# Substitutions in a minibinder to a Streptomyces glutaredoxin domain-containing protein

The target was a glutaredoxin domain-containing protein from Streptomyces.

Target sequence: MTDEGVVVYWRPLCTYCLKLFLWLPFTRLRYTRVNIWKNPDAAAFVRSVADGNETVPTVTVAGRPLVNPSRKQLLEAVAAYAPHTRPRTE

Starting binder sequence: LVEKIKRMIRSSSGSEAMGIFAGAISFLAMNMNSDEEFNRAFDELPAEAGEKIASDPEAMAFVFADDESDPEGMRRFHSMMMEYFELFKELARQ

Predicted starting complex, target first:
């Protein structure tokens, strides 16, 4: 589990997760992903931050959890806590 | 199979590309034994889908809309994901 960047907790057939994966490339953010169906510890982590539910997508930014964040919420958290995950776009 | 998925995306509309992507990623995540193979597919498929989406204004609008602002679009995306997921399941059984 990384504390320094963007980690996306997801599962197969999660509509919101797959939509997130469609727009993330346009942001050029570097991120990693964790499939909670294949990782019981990751599923437990999501439950611990989502009021006992396995709510996905759940995204951590420098270890700070965001449960089902909007694009704006994610980008604001990146700007505040993990600016190094954005490549320069110039 | 991944190469067939890429060909399907390339020949599709932006809207279809979204569904093909979602169904394929879901199927591959559940059925590939190798994390390396899955990660390689995940590195390639978003780029293919992104090209189709970028050329399709309606697809672009959906992808960047707040999820709650277009519930019909979300239902359509979900349905397409499920249809392509089942298609890839069937293709893998052949």
């Amino acid at each position: 589990m990384t504390d320094e960047g963007v980690v996306v907790y997801w599962r197969p057939l999660c509509t919101y997760c797959l939509k997130l994966f469609l727009w993330l490339p346009f942001t050029r953010l570097r991120y990693t992903r964790v499939n909670i169906w294949k990782n019981p510890d990751a599923a437990a982590f999501v439950r611990s931050v989502a009021d006992g539910n396995e709510t996905v997508p759940t995204v951590t930014v420098a270890g700070r959890p965001l449960v089902n964040p909007s694009r704006k919420q994610l980008l604001e958290a990146v700007a505040a806590y993990a600016p190094h995950t954005r490549p320069r776009t110039e | 199979l991944v190469e067939k998925i890429k060909r399907m995306i390339r020949s599709s509309s932006g809207s279809e590309a979204m569904g093909i992507f979602a169904g394929a990623i879901s199927f591959l995540a559940m059925n590939m034994n190798s994390d390396e193979e899955f990660n390689r597919a995940f590195d390639e498929l978003p780029a293919e889908a992104g090209e189709k989406i970028a050329s399709d204004p309606e697809a672009m609008a959906f992808v960047f809309a707040d999820d709650e602002s277009d519930p019909e679009g979300m239902r359509r995306f979900h349905s397409m994901m499920m249809e392509y997921f089942e298609l890839f399941k069937e293709l893998a059984r052949q």

All structures and effects on binding were predicted by computer, not measured.

1. F62E and A65Q, made in the starting binder, were predicted to leave binding essentially unchanged, so that design remained the parent, the best so far. Both positions kept their backbone hydrogen bonds to target K19, which need no particular side chain. The packing of binder F62 against K19 disappeared at little apparent cost.

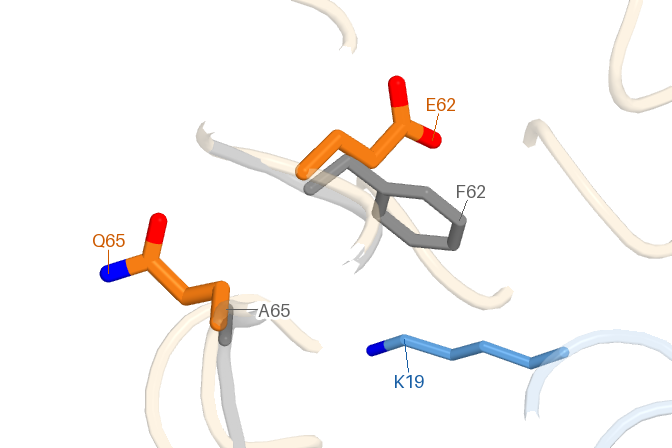
F62E and A65Q beside target K19, with old side chains in gray, new ones in orange and target residues in blue. Here and below, any dashes link polar atoms that lie close in one sampled model; some don't hold up in repeat predictions, and the text doesn't count them.

2. A29L with F85L was predicted to weaken binding and was not kept. In the binder's second helix, L29 reached beyond target W10 to P12, while L85 in the last helix only grazed target L13. Binder S26 lost its packing on P12 and L13 and its hydrogen bond to the L13 backbone, suggesting that the added bulk at 29 displaced this neighbor.

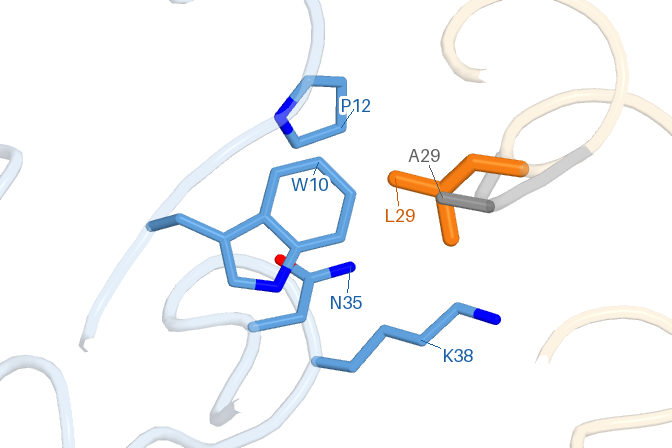
A29L with target W10, P12, N35 and K38.

3. The combination of S15T, A29G and G50A had no appreciable effect on predicted binding, and the parent stayed. Binder position 15 had no stable target contact with either residue. G29 traded packing on target W10 for a backbone hydrogen bond to N35, and A50 settled against target F26. The salt bridge from binder D35 to target K38 was lost, so gains and losses may have balanced.

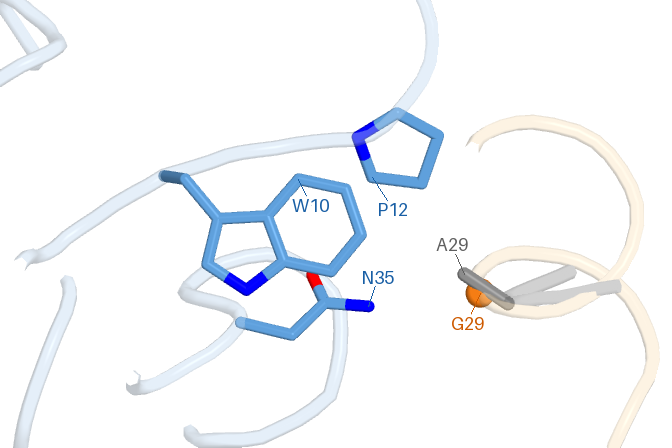
A29G with target W10, P12 and N35.

4. Pairing G50A with A65S likewise left predicted binding about the same, and neither was retained. A50 again met target F26, and the hydroxyl of loop residue S65 added a hydrogen bond to target K19 alongside the backbone one. Such a bond competes with water, which may explain why it brought no clear gain.

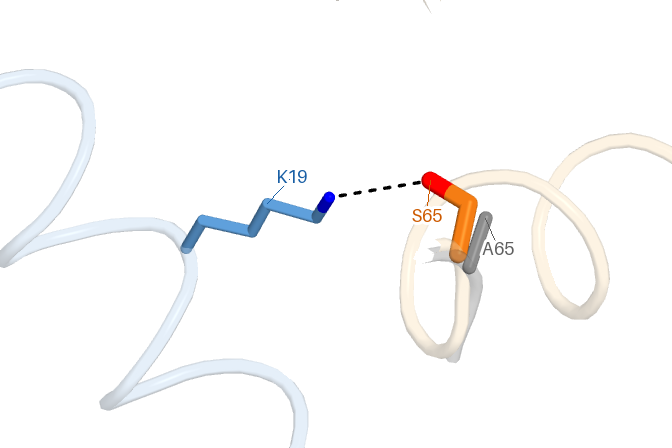
A65S beside target K19.

5. A29F and M81L together were predicted to impair binding and were discarded. F29 touched target P12, N35 and K38 as well as W10, while L81 added target T15 to the methionine's contacts with L13 and L18. The broader contacts did not explain the decline, although a ring may fit poorly where an alanine sufficed.

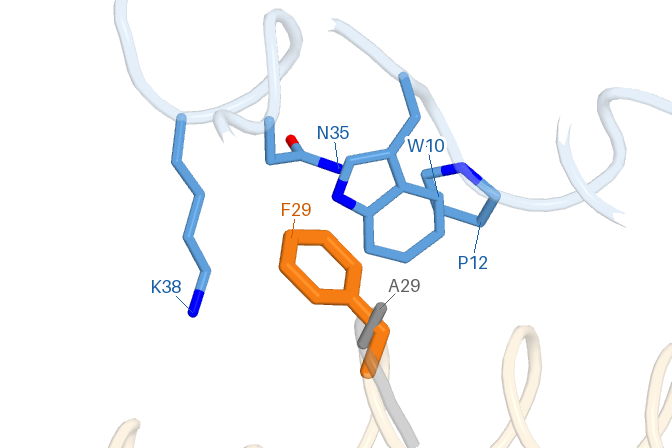
A29F with target W10, P12, N35 and K38.

6. F42Y, G50K and D67P were predicted to strengthen binding, and this variant became the parent. In the binder's third helix, Y42 kept contact with target R33 but not target F21. K50 lay against target P25 and F26, where glycine had barely reached F26; lysine's long hydrocarbon stem suits such ring surfaces. P67 still packed on target Y16 and may have stiffened its loop, while binder V63 gained a backbone hydrogen bond to target K19. The gain, which no single substitution could claim, came despite losing the salt bridges from binder D67 and D35 to target K19 and K38.

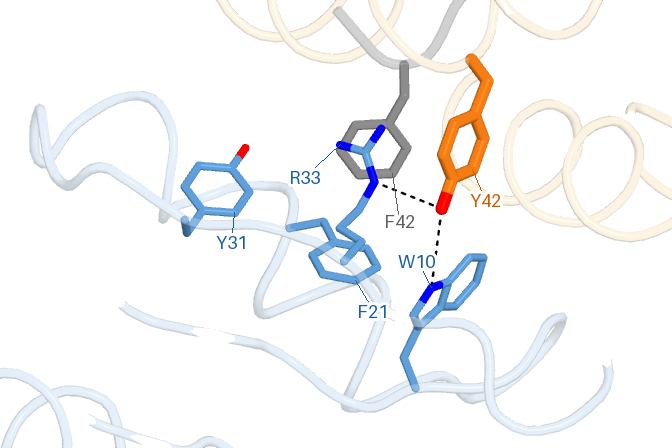
F42Y with target W10, F21, Y31 and R33.

7. V63P with F64L, in the binder's fourth helix, was predicted to weaken binding sharply, and the parent was retained. P63 preserved the valine's contacts with target K19, L22 and W23. L64, however, touched only target R71, giving up the phenylalanine's packing on W23 and F26. Loss of this aromatic cluster was a plausible cause, as was strain from a proline in a helix.

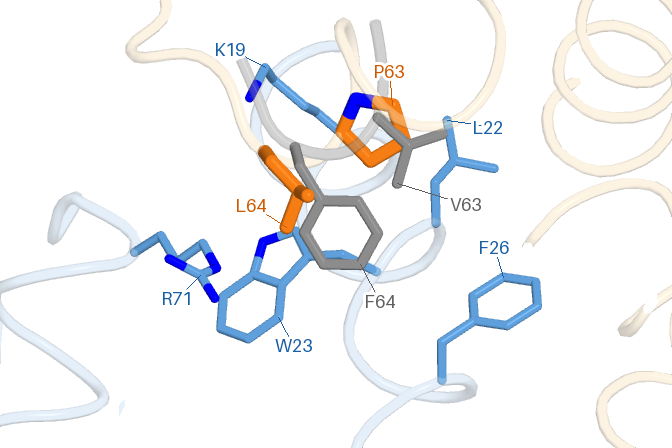
V63P and F64L with target K19, L22, W23, F26 and R71.

8. The substitutions A22R, F77Y and F85Y were predicted to impair binding severely and were dropped. Binder R22 brought a long, charged side chain against the nonpolar target residues L18 and L22. Whereas binder F77 had packed on target T15, L18, K19 and L22, Y77 held no stable contact, perhaps because its hydroxyl could not be accommodated. Y85 stayed on target L13.

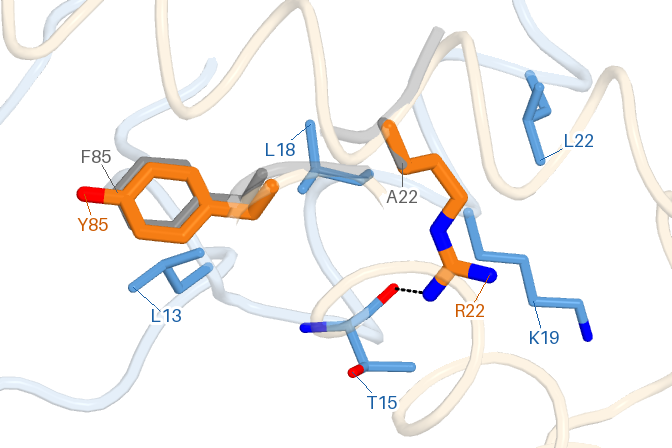
A22R and F85Y with target L13, T15, L18, K19 and L22.

9. F21M, A29Y and F77L also greatly weakened predicted binding and were set aside. Binder M21 kept target L22 but lost the ring contact with target F21, and binder L77 no longer reached target L18. Y29 added contacts with target N35 and K38, including a backbone hydrogen bond to the latter. These apparently could not offset thinner aromatic packing, and the bulk at 29 may itself have hurt.

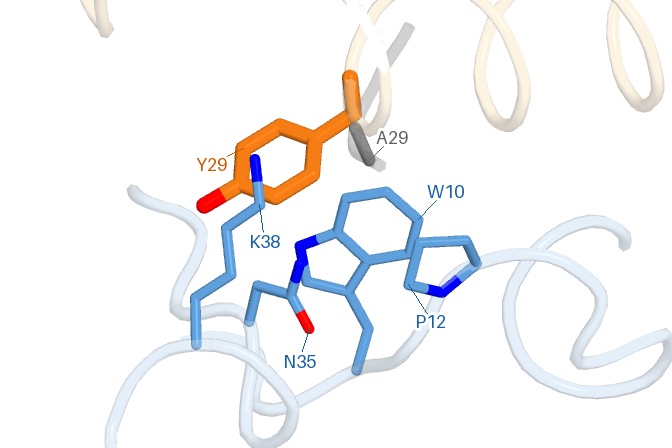
A29Y with target W10, P12, N35 and K38.

10. A22R, this time with P67T, was predicted to impair binding markedly, so the parent stood. T67 packed on target Y16 as the proline had, and R22 again extended to target L22. Binder F77 lost target L18, and binder V63 lost its backbone hydrogen bond to target K19. Arginine may have pried apart a close nonpolar fit, although it was never tested alone.

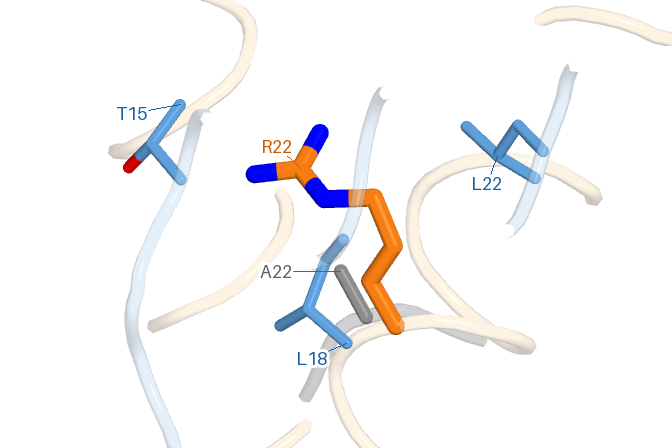
A22R with target T15, L18 and L22.

11. With A54E and A65S, predicted binding was practically unaltered, and neither was carried forward. E54 packed on target F26 as alanine had, presumably keeping its charge in solvent. S65 made only the existing backbone hydrogen bond to target K19.

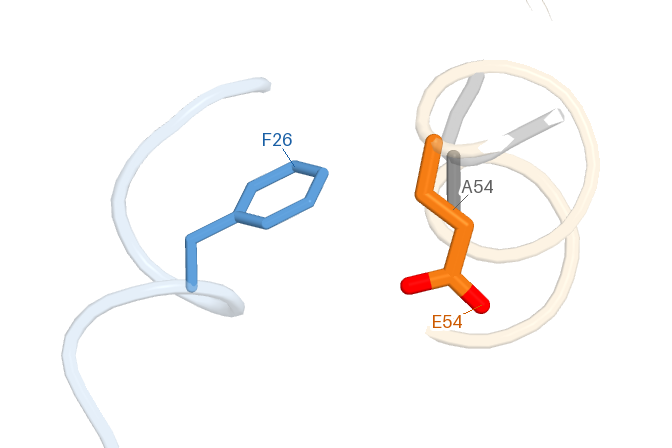
A54E beside target F26.

12. A22I combined with K50W was predicted to weaken binding substantially and was rejected. Both residues gained contact with target L22, W50 also hydrogen-bonding to its backbone. However, the binder's F21 lost the target's F21, and hydrogen bonds from binder V63 and H78 to target K19 and T15 disappeared. Either enlarged side chain could have shifted the surrounding fit.

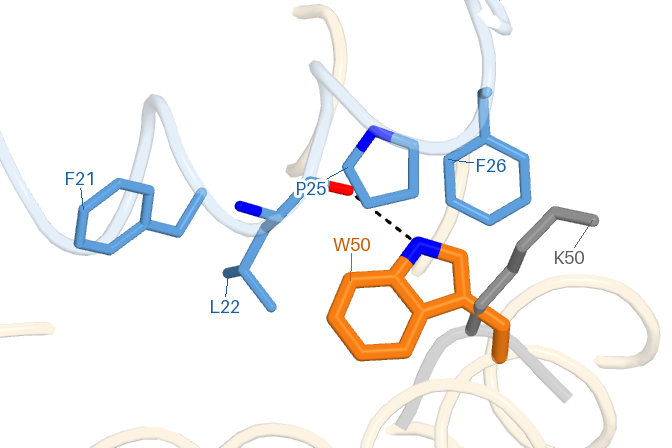
K50W with target F21, L22, P25 and F26.

13. P46Q and D66E were predicted to improve binding, giving a new parent. Binder P46 had scarcely touched target P25; Q46 packed on it and hydrogen-bonded to target Y31 and the backbone of target F21. Removing proline may also have relaxed the third helix. In the loop, E66 was long enough to reach target S70 and hydrogen-bond to the R71 backbone, where aspartate had made no lasting contact. Binder F64 lost target R71, but the salt bridge from binder D35 to target K38 returned. Either substitution, or both, could have supplied the gain.

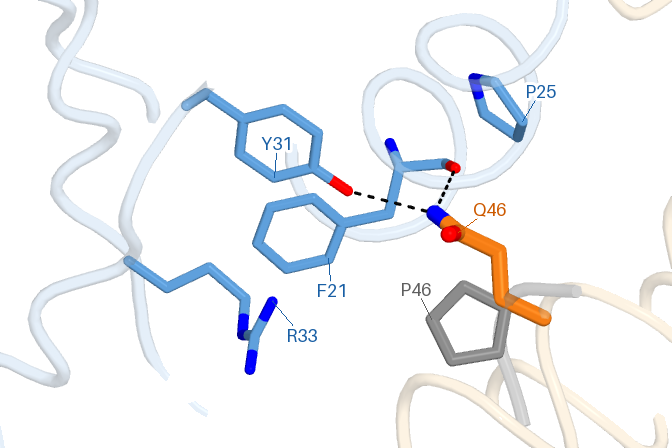
P46Q with target F21, P25, Y31 and R33.

14. Q46M with F85Q made little difference to predicted binding and was not adopted. M46 packed on target F21 and P25 without the glutamine's hydrogen bonds, suggesting that a flexible chain of similar length could serve instead. Q85 still touched target L13, so an aromatic ring seemed unnecessary there.

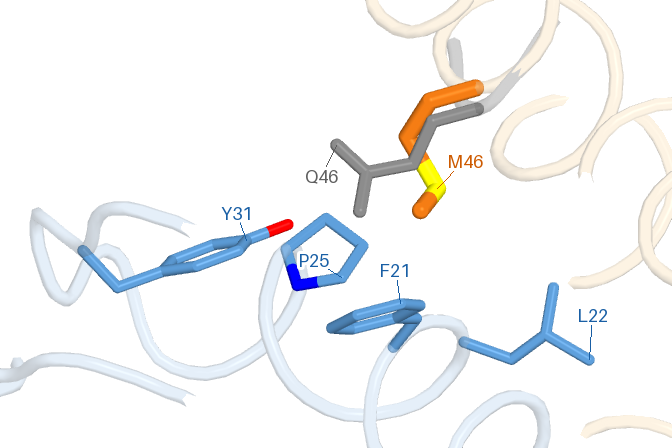
Q46M with target F21, L22, P25 and Y31.

15. D43G and Q46Y were predicted to weaken binding, and the parent was kept. G43 gave up a marginal contact with target R33 and may have loosened the helix. Y46 packed on target L22 and P25, replacing the glutamine's hydrogen bonds with one to the L22 backbone. Binder F21 lost target L18 and F21, and binder K50 lost target P25, as though the rigid ring had crowded them out.

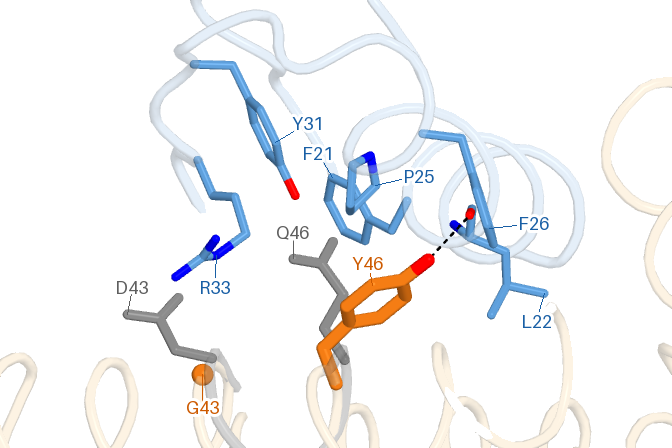
Q46Y and D43G with target F21, L22, P25, F26, Y31 and R33.

16. M18V with A22L was predicted to impair binding and was not retained. Binder V18 still touched target L22, and binder L22 still touched target L18. Yet binder F21 and F77 both lost target L18, consistent with a larger residue at 22 obstructing them, although M18V may have contributed.

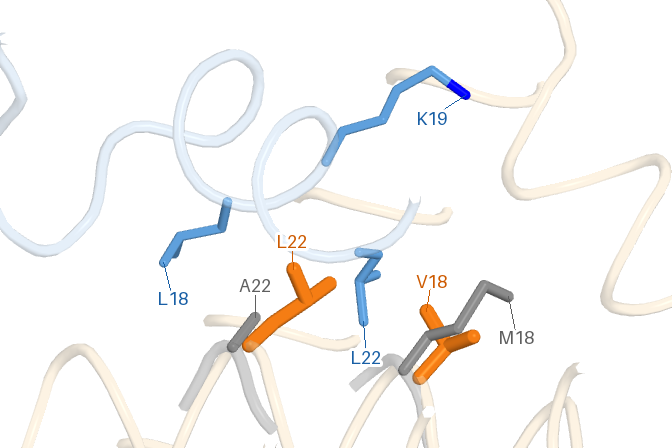
A22L and M18V with target L18, K19 and L22.

The best design overall was variant 13, carrying F42Y, P46Q, G50K, D66E and D67P. It was predicted to bind far more strongly than the starting binder, with a confidently modelled interface in which binder Y42 touched target F21 and R33 and hydrogen-bonded to Y31.

Final binder sequence: LVEKIKRMIRSSSGSEAMGIFAGAISFLAMNMNSDEEFNRAYDELQAEAKEKIASDPEAMAFVFAEPESDPEGMRRFHSMMMEYFELFKELARQ

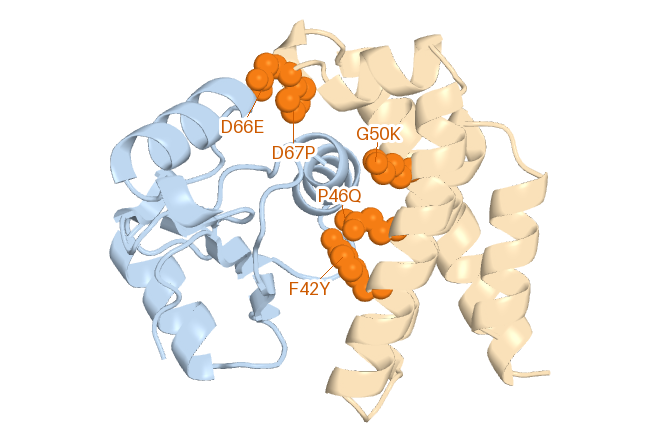
The final complex, with the target in pale blue, the binder in pale orange and side chains that differ from the start as orange spheres.

The predictions favored a binder that covered the target's nonpolar helical face, formed by L18, F21, L22, W23 and F26, with phenylalanines at binder positions 21, 64 and 77 and valine at 63. Beside these, they favored small residues: alanine at 22, and alanine or glycine at 29. Gains came around this core, from tyrosine at 42, lysine at 50 and proline at 67 as one group, and from glutamine at 46 and glutamate at 66 as another. Binder positions 54, 62 and 65 accepted polar replacements, with the backbone at 62 and 65 holding target K19. Because substitutions were always combined, these preferences remained inferences, but the predictions argued against bulk at 22 and 29, large rings at 46 and 50, and replacing the three core phenylalanines, even when new contacts appeared.